Target, an SDR family NAD(P)-dependent oxidoreductase from Lactobacillaceae (possibly one domain of it): MSELTGKVAIVTGGSSGIGLATCQRLVKDGAIAISADLEAPEDSRIKFVKTDVTDQRSLQNLVETVVRQYHQIDILVANAGITEHKAGVADLDVANWQRVIDVDLTGVVLTDKYVVQQMVKQQSGSVINMSSILGCVKNLV

Starting design, a 64-residue minibinder: MIKKKFFKNEEELIDFMIELLKSQKKNPILFVDILIESNTKDGITVTVSVSDDPDVPFYFYILR

Here is the predicted structure of the unmutated complex.
Amino acid sequence: MSELTGKVAIVTGGSSGIGLATCQRLVKDGAIAISADLEAPEDSRIKFVKTDVTDQRSLQNLVETVVRQYHQIDILVANAGITEHKAGVADLDVANWQRVIDVDLTGVVLTDKYVVQQMVKQQSGSVINMSSILGCVKNLV
Amino acid sequence: MIKKKFFKNEEELIDFMIELLKSQKKNPILFVDILIESNTKDGITVTVSVSDDPDVPFYFYILR
Repeated sequence: MSELTGKVAIVTGGSSGIGLATCQRLVKDGAIAISADLEAPEDSRIKFVKTDVTDQRSLQNLVETVVRQYHQIDILVANAGITEHKAGVADLDVANWQRVIDVDLTGVVLTDKYVVQQMVKQQSGSVINMSSILGCVKNLV
Repeated sequence: MIKKKFFKNEEELIDFMIELLKSQKKNPILFVDILIESNTKDGITVTVSVSDDPDVPFYFYILR
């Protein structure tokens, strides 16, 4: 018996890397896995909603679409992220810094905000936030 | 609760996440933060934080 049968899971960044592997494992265990990403996954078992985690309207659309189709959200894996440019602090690419903050920090907060609003209505849910602390900050010392 | 964990590869990390999701008790909402500290050919080191507070604490996002 699959222990996740019938669970509805959103995976941000679910179309590549560890996000894709997570979606594939969720499907194998009986869940409905929805990749919330900028591009669709190359695996037809995984559902897709085009989502920009830095755009509040896009996140609202994600939640509305999933709830309309599946009536609940049981699982969020907030995994979307981008990699910072490696540089010492004196050579910091400020535009890249801002983009990393927007996606890896603010994007996770916004994703959690809109998905958790639904989970509070349900009085149930599980959220896994995948993050890599701004490693360039630690390495810049 | 906060714990450091080591995984040999991505498959082991995903196994850990799936087992957490399978063991979730209903109500309240479970929050898990997995901070990847290193991801090399030798393995993956993470810090795992788990909370079941339905009102997500303000600190949770600031201190990351």

The site was the edge of a target strand, G125 to S132, and a largely hydrophobic surface beside it. The binder's second strand paired with that edge through backbone hydrogen bonds. Its first helix lay across target I18, L26, I75, I128 and M130, with salt bridges to target R25 and D29. All structures and binding effects here were computed, not measured, and may be mistaken.

Checked in silico, I29L+V32L+L35Q looked like a large downgrade from the starting design, the first incumbent. All three replacements lay in the pairing strand. Binder L29 lost target V120 and picked up target G125, while binder L32 kept valine's contacts. Binder L35 had rested against target S131, S132 and I133, but glutamine only grazed the first of these. Lost packing may have contributed, as may the removal of the β-branched isoleucine and valine, which favor strands.

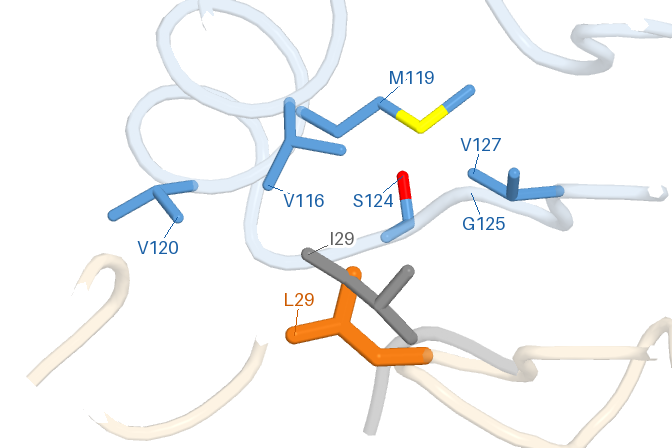
I29L near target M119, V120, S124 and G125, with the old side chain gray, the new one orange and target residues blue. Throughout, dashed lines are the polar contacts of just the one model drawn; the text follows the consensus of the predictions, so the two can differ.

The binder with L35Q+R64S roughly matched the incumbent in predicted binding. Here binder Q35 hydrogen-bonded to the backbone of target S131 and lay against target L134. The binder's new terminal serine brushed target L134, and binder E37 gained a salt bridge to target K138. These polar contacts may have offset the loss of leucine. Glutamine was evidently tolerable in this setting, which shifted suspicion for the previous decline toward I29L, V32L or the combination.

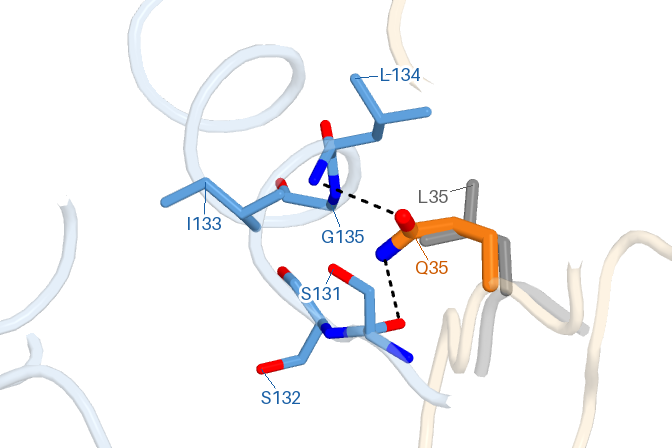
L35Q beside target S131, S132, I133 and L134.

On a quick computational pass, L21I+L35P+R64N seemed to hurt binding. In the helix, binder I21 kept leucine's contacts with target I75 and I128, and binder N64 made no lasting contact. Binder P35 only skimmed target N129 and S131. The pose shifted, and binder I34 lost both its packing against target M130 and its backbone bond to target S131. Proline lacks an amide hydrogen and restricts the backbone, so a distorted pairing strand was the likeliest cause.

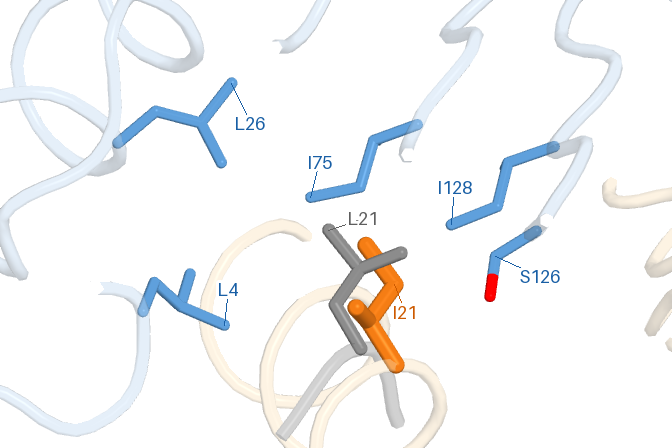
L21I among target L4, L26, I75 and I128.

The thing to know about D33L+R64M was that it left the modelled interaction about where it had been. In the binder's pairing strand, L33 settled against target N129, which aspartate had hardly reached, and the backbone of binder M64 hydrogen-bonded to target S131. The added contacts brought no evident benefit, and neither replacement was kept.

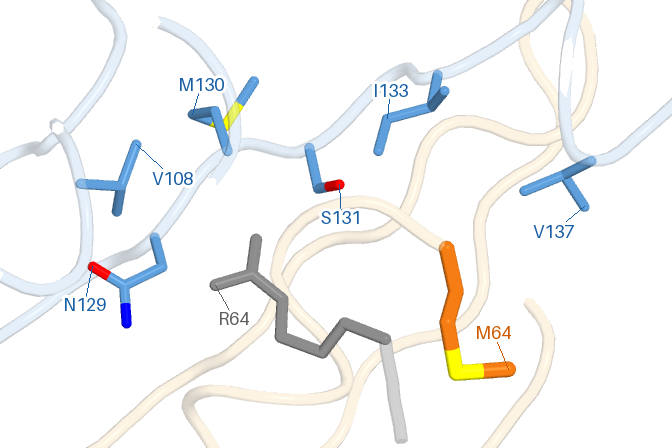
R64M near target N129, M130, S131 and I133.

Predicted affinity for M17I+L21I showed no real departure from the incumbent. Both helix positions kept their partners: binder I17 met target I128 and M130, and binder I21 met target I75 and I128. This hydrophobic patch appeared to accept nonpolar side chains of somewhat different shape.

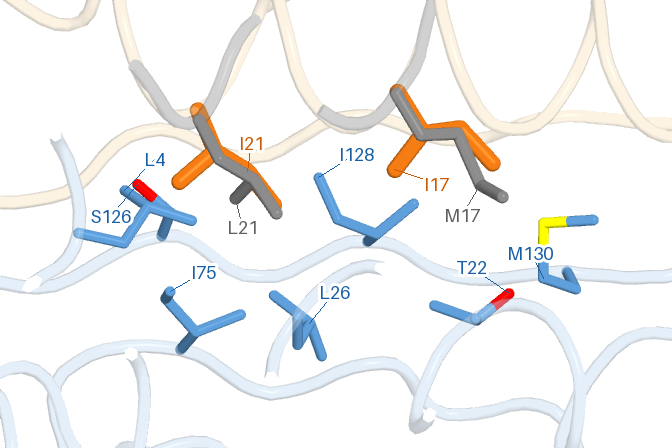
L21I and M17I with target I75, I128 and M130.

Following N39K+R64N, the binder was expected to hold the target about as strongly as before. Binder position 39, far along the pairing strand, and position 64, at the C-terminus, had no persistent target contact before or after. Moving a positive charge between them presumably changed little at the interface.

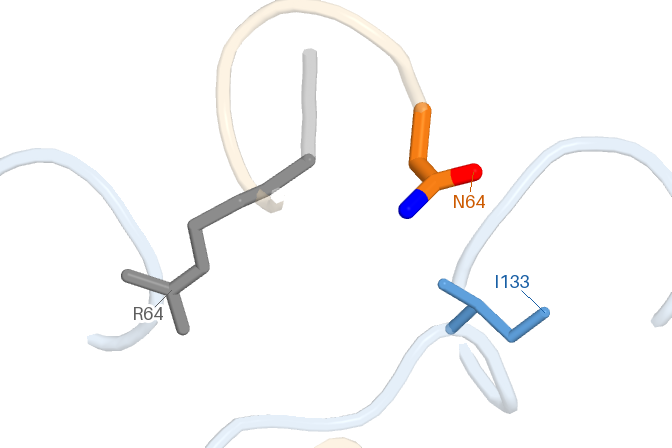
R64N near target I133, with the old binder laid onto the new pose.

Evaluated in silico, I14K+L21K looked like a severe downgrade. Binder I14 had nestled against target I18, A21 and R25, and binder L21 against target I75 and I128. The variant could not be placed reliably on the target, so its new contacts were unknown. Burying charged lysines on the helix's hydrophobic face would be costly, a plausible explanation, although the two replacements were not separated.

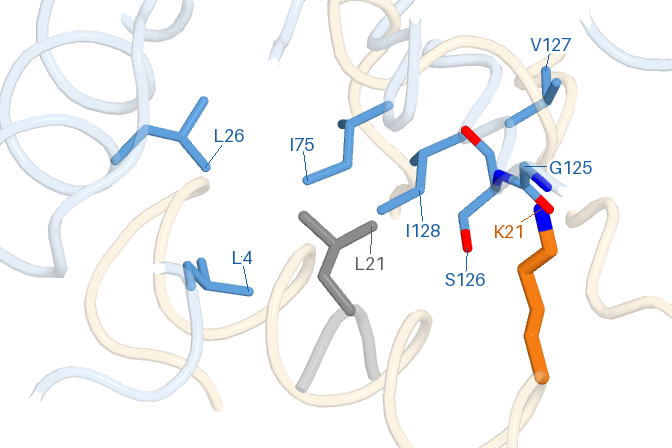
L21K near target L4, I75 and I128, with the variant laid onto the earlier design's pose.

The binder with P28T+F58K was predicted to outbind the incumbent. At the start of the pairing strand, binder P28 had made only glancing contact with target G125. Threonine formed backbone hydrogen bonds with target Q123 and G125, and binder Q24 gained a bond to the backbone of target G125. Binder position 58, in a loop, had no stable contact in either form. Replacing proline supplied an amide hydrogen and probably let the pairing extend, though a contribution from F58K could not be excluded. This variant became the incumbent.

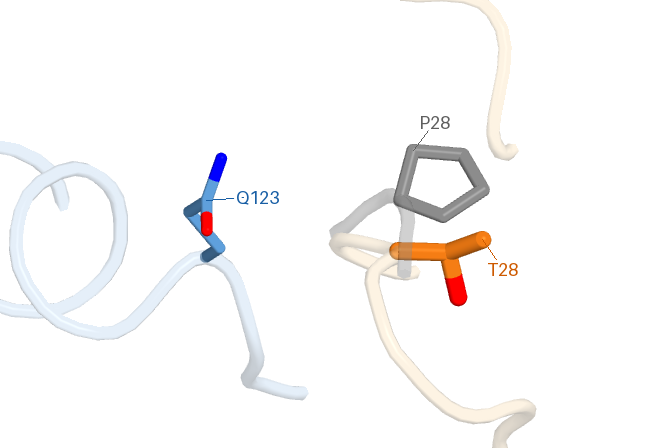
P28T beside target Q123.

A quick modelling pass on Q24E+L35P suggested that it hurt binding badly. In the binder loop after the helix, glutamate lost glutamine's hydrogen bond and packing with target G125; its side chain cannot donate to a backbone carbonyl. Binder P35 lay against target L134 and G135 in a shifted pose. Binder T28 lost its bond to target G125, and binder I34 again let go of target M130 and S131. New contacts from binder Y59 to target V109 and D112 did not make up the difference. The same disruption in both L35P variants strengthened the case against proline there.

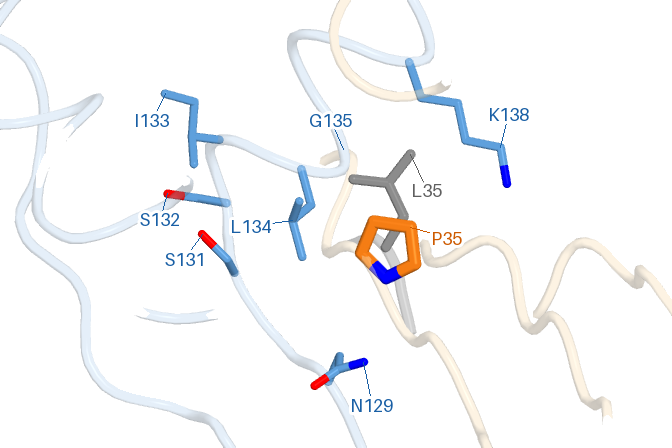
L35P near target S131, I133, L134 and G135.

The main point about L30S+I36N was that it weakened the computed interaction. Binder S30 kept the backbone bonds to target G125 and V127 and exchanged packing against target S126 for a hydrogen bond. Binder N36 retained target S131 and S132 but lost isoleucine's contact with target M130 and its backbone bond to target I133. Elsewhere, binder Y59 and L63 reached target V109 and L105, respectively. Polar side chains seemed to secure the strand less well than hydrophobic ones, though either replacement could have been responsible.

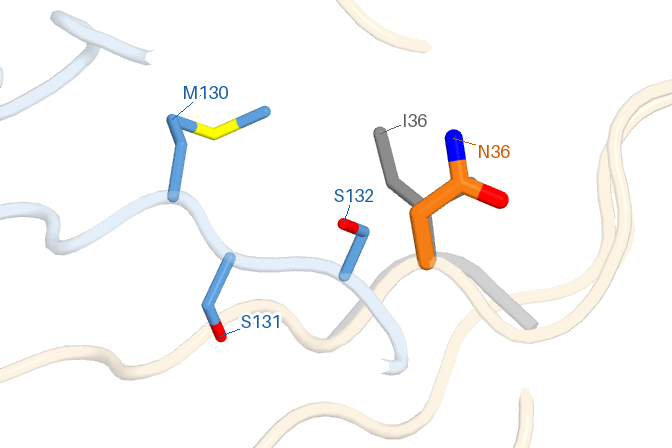
I36N with target M130, S131 and S132.

Predicted affinity for L20M+L21I+V46A was an improvement over the incumbent. Binder I21 kept target I75 and I128 and added target L4, which binder I18 gave up. Binder Q24 moved its hydrogen bond from target G125 to target S124, and binder L30 lost its packing against target S126. Binder positions 20, in the helix, and 46, in the third strand, had no sustained target contact before or after. They may have altered how the helix sat on the binder's own sheet, but the contacts did not settle the cause, and L21I had brought no gain alongside M17I. All three replacements were carried forward in the new incumbent.

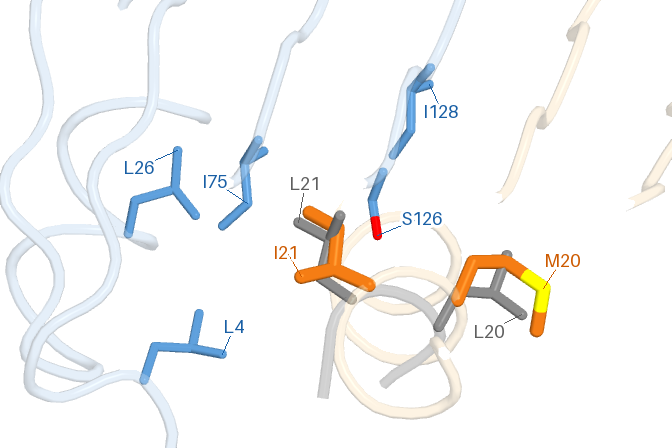
L21I and L20M with target L4, L26, I75 and I128.

Following K3E+E10D+P54I, modelled binding was about as strong as before. The shorter binder D10 still reached target I18 from the helix, and binder E3, in the first strand, stayed out of the interface. Among the binder's loop residues, I54 brushed target V120 and Y59 gained contact with target V109. These changes appeared peripheral, and the incumbent stood.

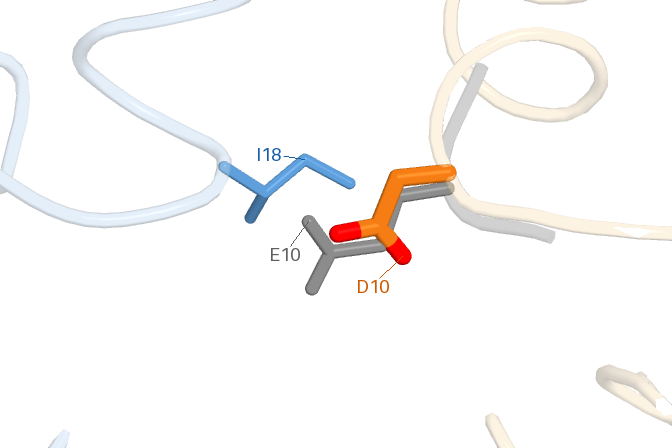
E10D beside target I18.

Checked computationally, P54I+V56K looked like a wash. Binder I54 again just reached target V120, while binder position 56 made no regular contact as valine or lysine. Unlike P28T, this removal of a proline came in a loop and added no backbone pairing with the target, which may explain the different result.

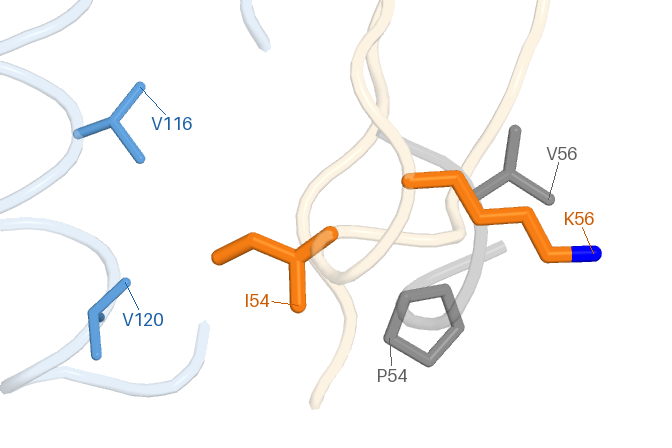
P54I and V56K with target V116 and V120.

The binder with M17I+F31V+N39K came out level with the incumbent in the predictions. Binder I17 retained target I128 and M130, although binder I36 lost the latter. Binder F31 had leaned on target V116 and V127, whereas the smaller valine only grazed target V127 and N129. Binder K39 lightly touched target L134. The aromatic ring seemed dispensable in this combination, perhaps because valine suits a strand well.

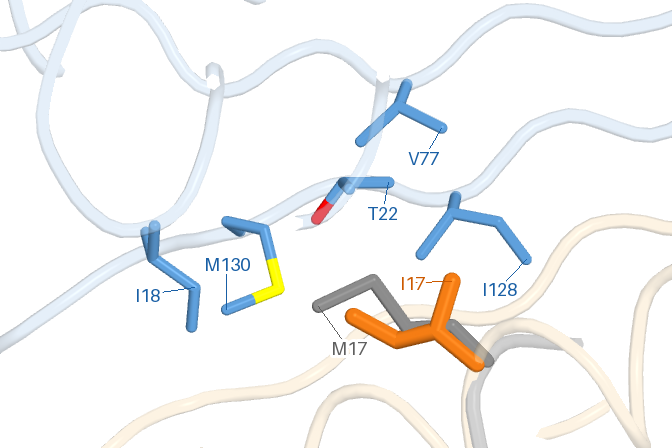
M17I among target I18, T22, I128 and M130.

On a quick pass in silico, M17I+S49T seemed binding-neutral. Isoleucine again preserved methionine's contacts with target I128 and M130, and binder position 49, in the third strand, remained outside the interface. Binder L35 lost its packing against target I133, and binder I36 against target M130. Such losses were apparently tolerable while the backbone pairing held.

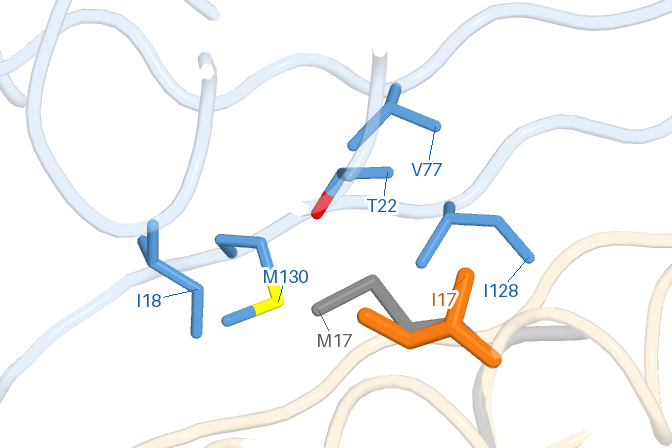
M17I with target V77, I128 and M130.

What mattered about M17I+N39K was that it left the predicted interaction essentially alone. This time binder I17 kept only target I128, and binder I36 also lost target M130. Binder K39 again brushed target L134. No variant containing M17I had moved the outcome, suggesting that either hydrophobic residue could serve there. The incumbent kept its methionine.

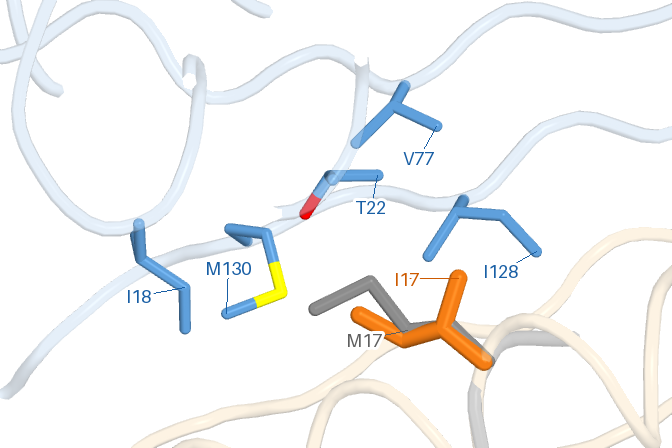
M17I near target T22, V77, I128 and M130.

Computed affinity for K22R+L30F+E37L declined from that of the incumbent. In the helix, binder R22 kept the salt bridge to target D29 but lay against target E3 instead of target L4. In the strand, binder F30 kept its backbone bonds to target G125 and V127, and binder L37 touched target I133 as glutamate had. Binder M17 lost target M130, while binder Q24 gained a hydrogen bond to target S126 and binder Y59 met target V109. The contacts did not clearly explain the decline. Both variants replacing binder L30 had fared worse, hinting at a preference for leucine, but neither isolated it.

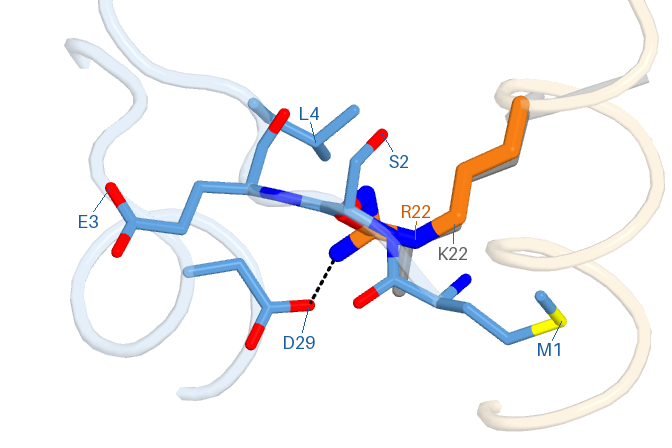
K22R near target E3, L4 and D29.

The best design overall was the incumbent carrying L20M+L21I+P28T+V46A+F58K. It was predicted to bind far better than the starting design, and its interface was modelled with confidence.

Final sequence: MIKKKFFKNEEELIDFMIEMIKSQKKNTILFVDILIESNTKDGITATVSVSDDPDVPKYFYILR

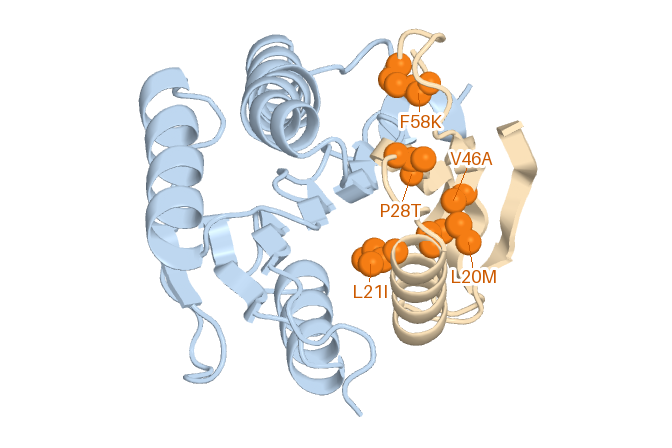
The whole final complex, with the target pale blue, the binder pale orange and the side chains that differ from the start shown as orange spheres.

The predictions favored a binder with an unbroken strand paired along target Q123 to I133, held by backbone bonds from binder T28, L30, V32, I34 and I36. Position 28 appeared to benefit from a residue with a free backbone amide. The rest of the strand did best with mostly aliphatic side chains: β-branched at binder positions 29, 32, 34 and 36, and leucine at 30. Binder positions 31, 33 and 35 were more permissive, accepting valine, leucine and glutamine, respectively, in at least one combination. At the margins, binder Q24 offered a hydrogen bond to target S124, and binder F60 rested against target V109 and D112.

The predictions also favored a hydrophobic helix face at binder positions 13, 14, 17, 18 and 21, with methionine or isoleucine at 17 and isoleucine or leucine at 21. Beside that face, the best design kept an acid at binder position 15 for target R25 and a lysine at 22 for target D29. Because every variant combined replacements, the cautions remained inferences: avoid proline in the pairing strand, lysines on the helix's hydrophobic face, polar residues at binder positions 30 and 36 together, and the joint loss of β-branching at 29 and 32.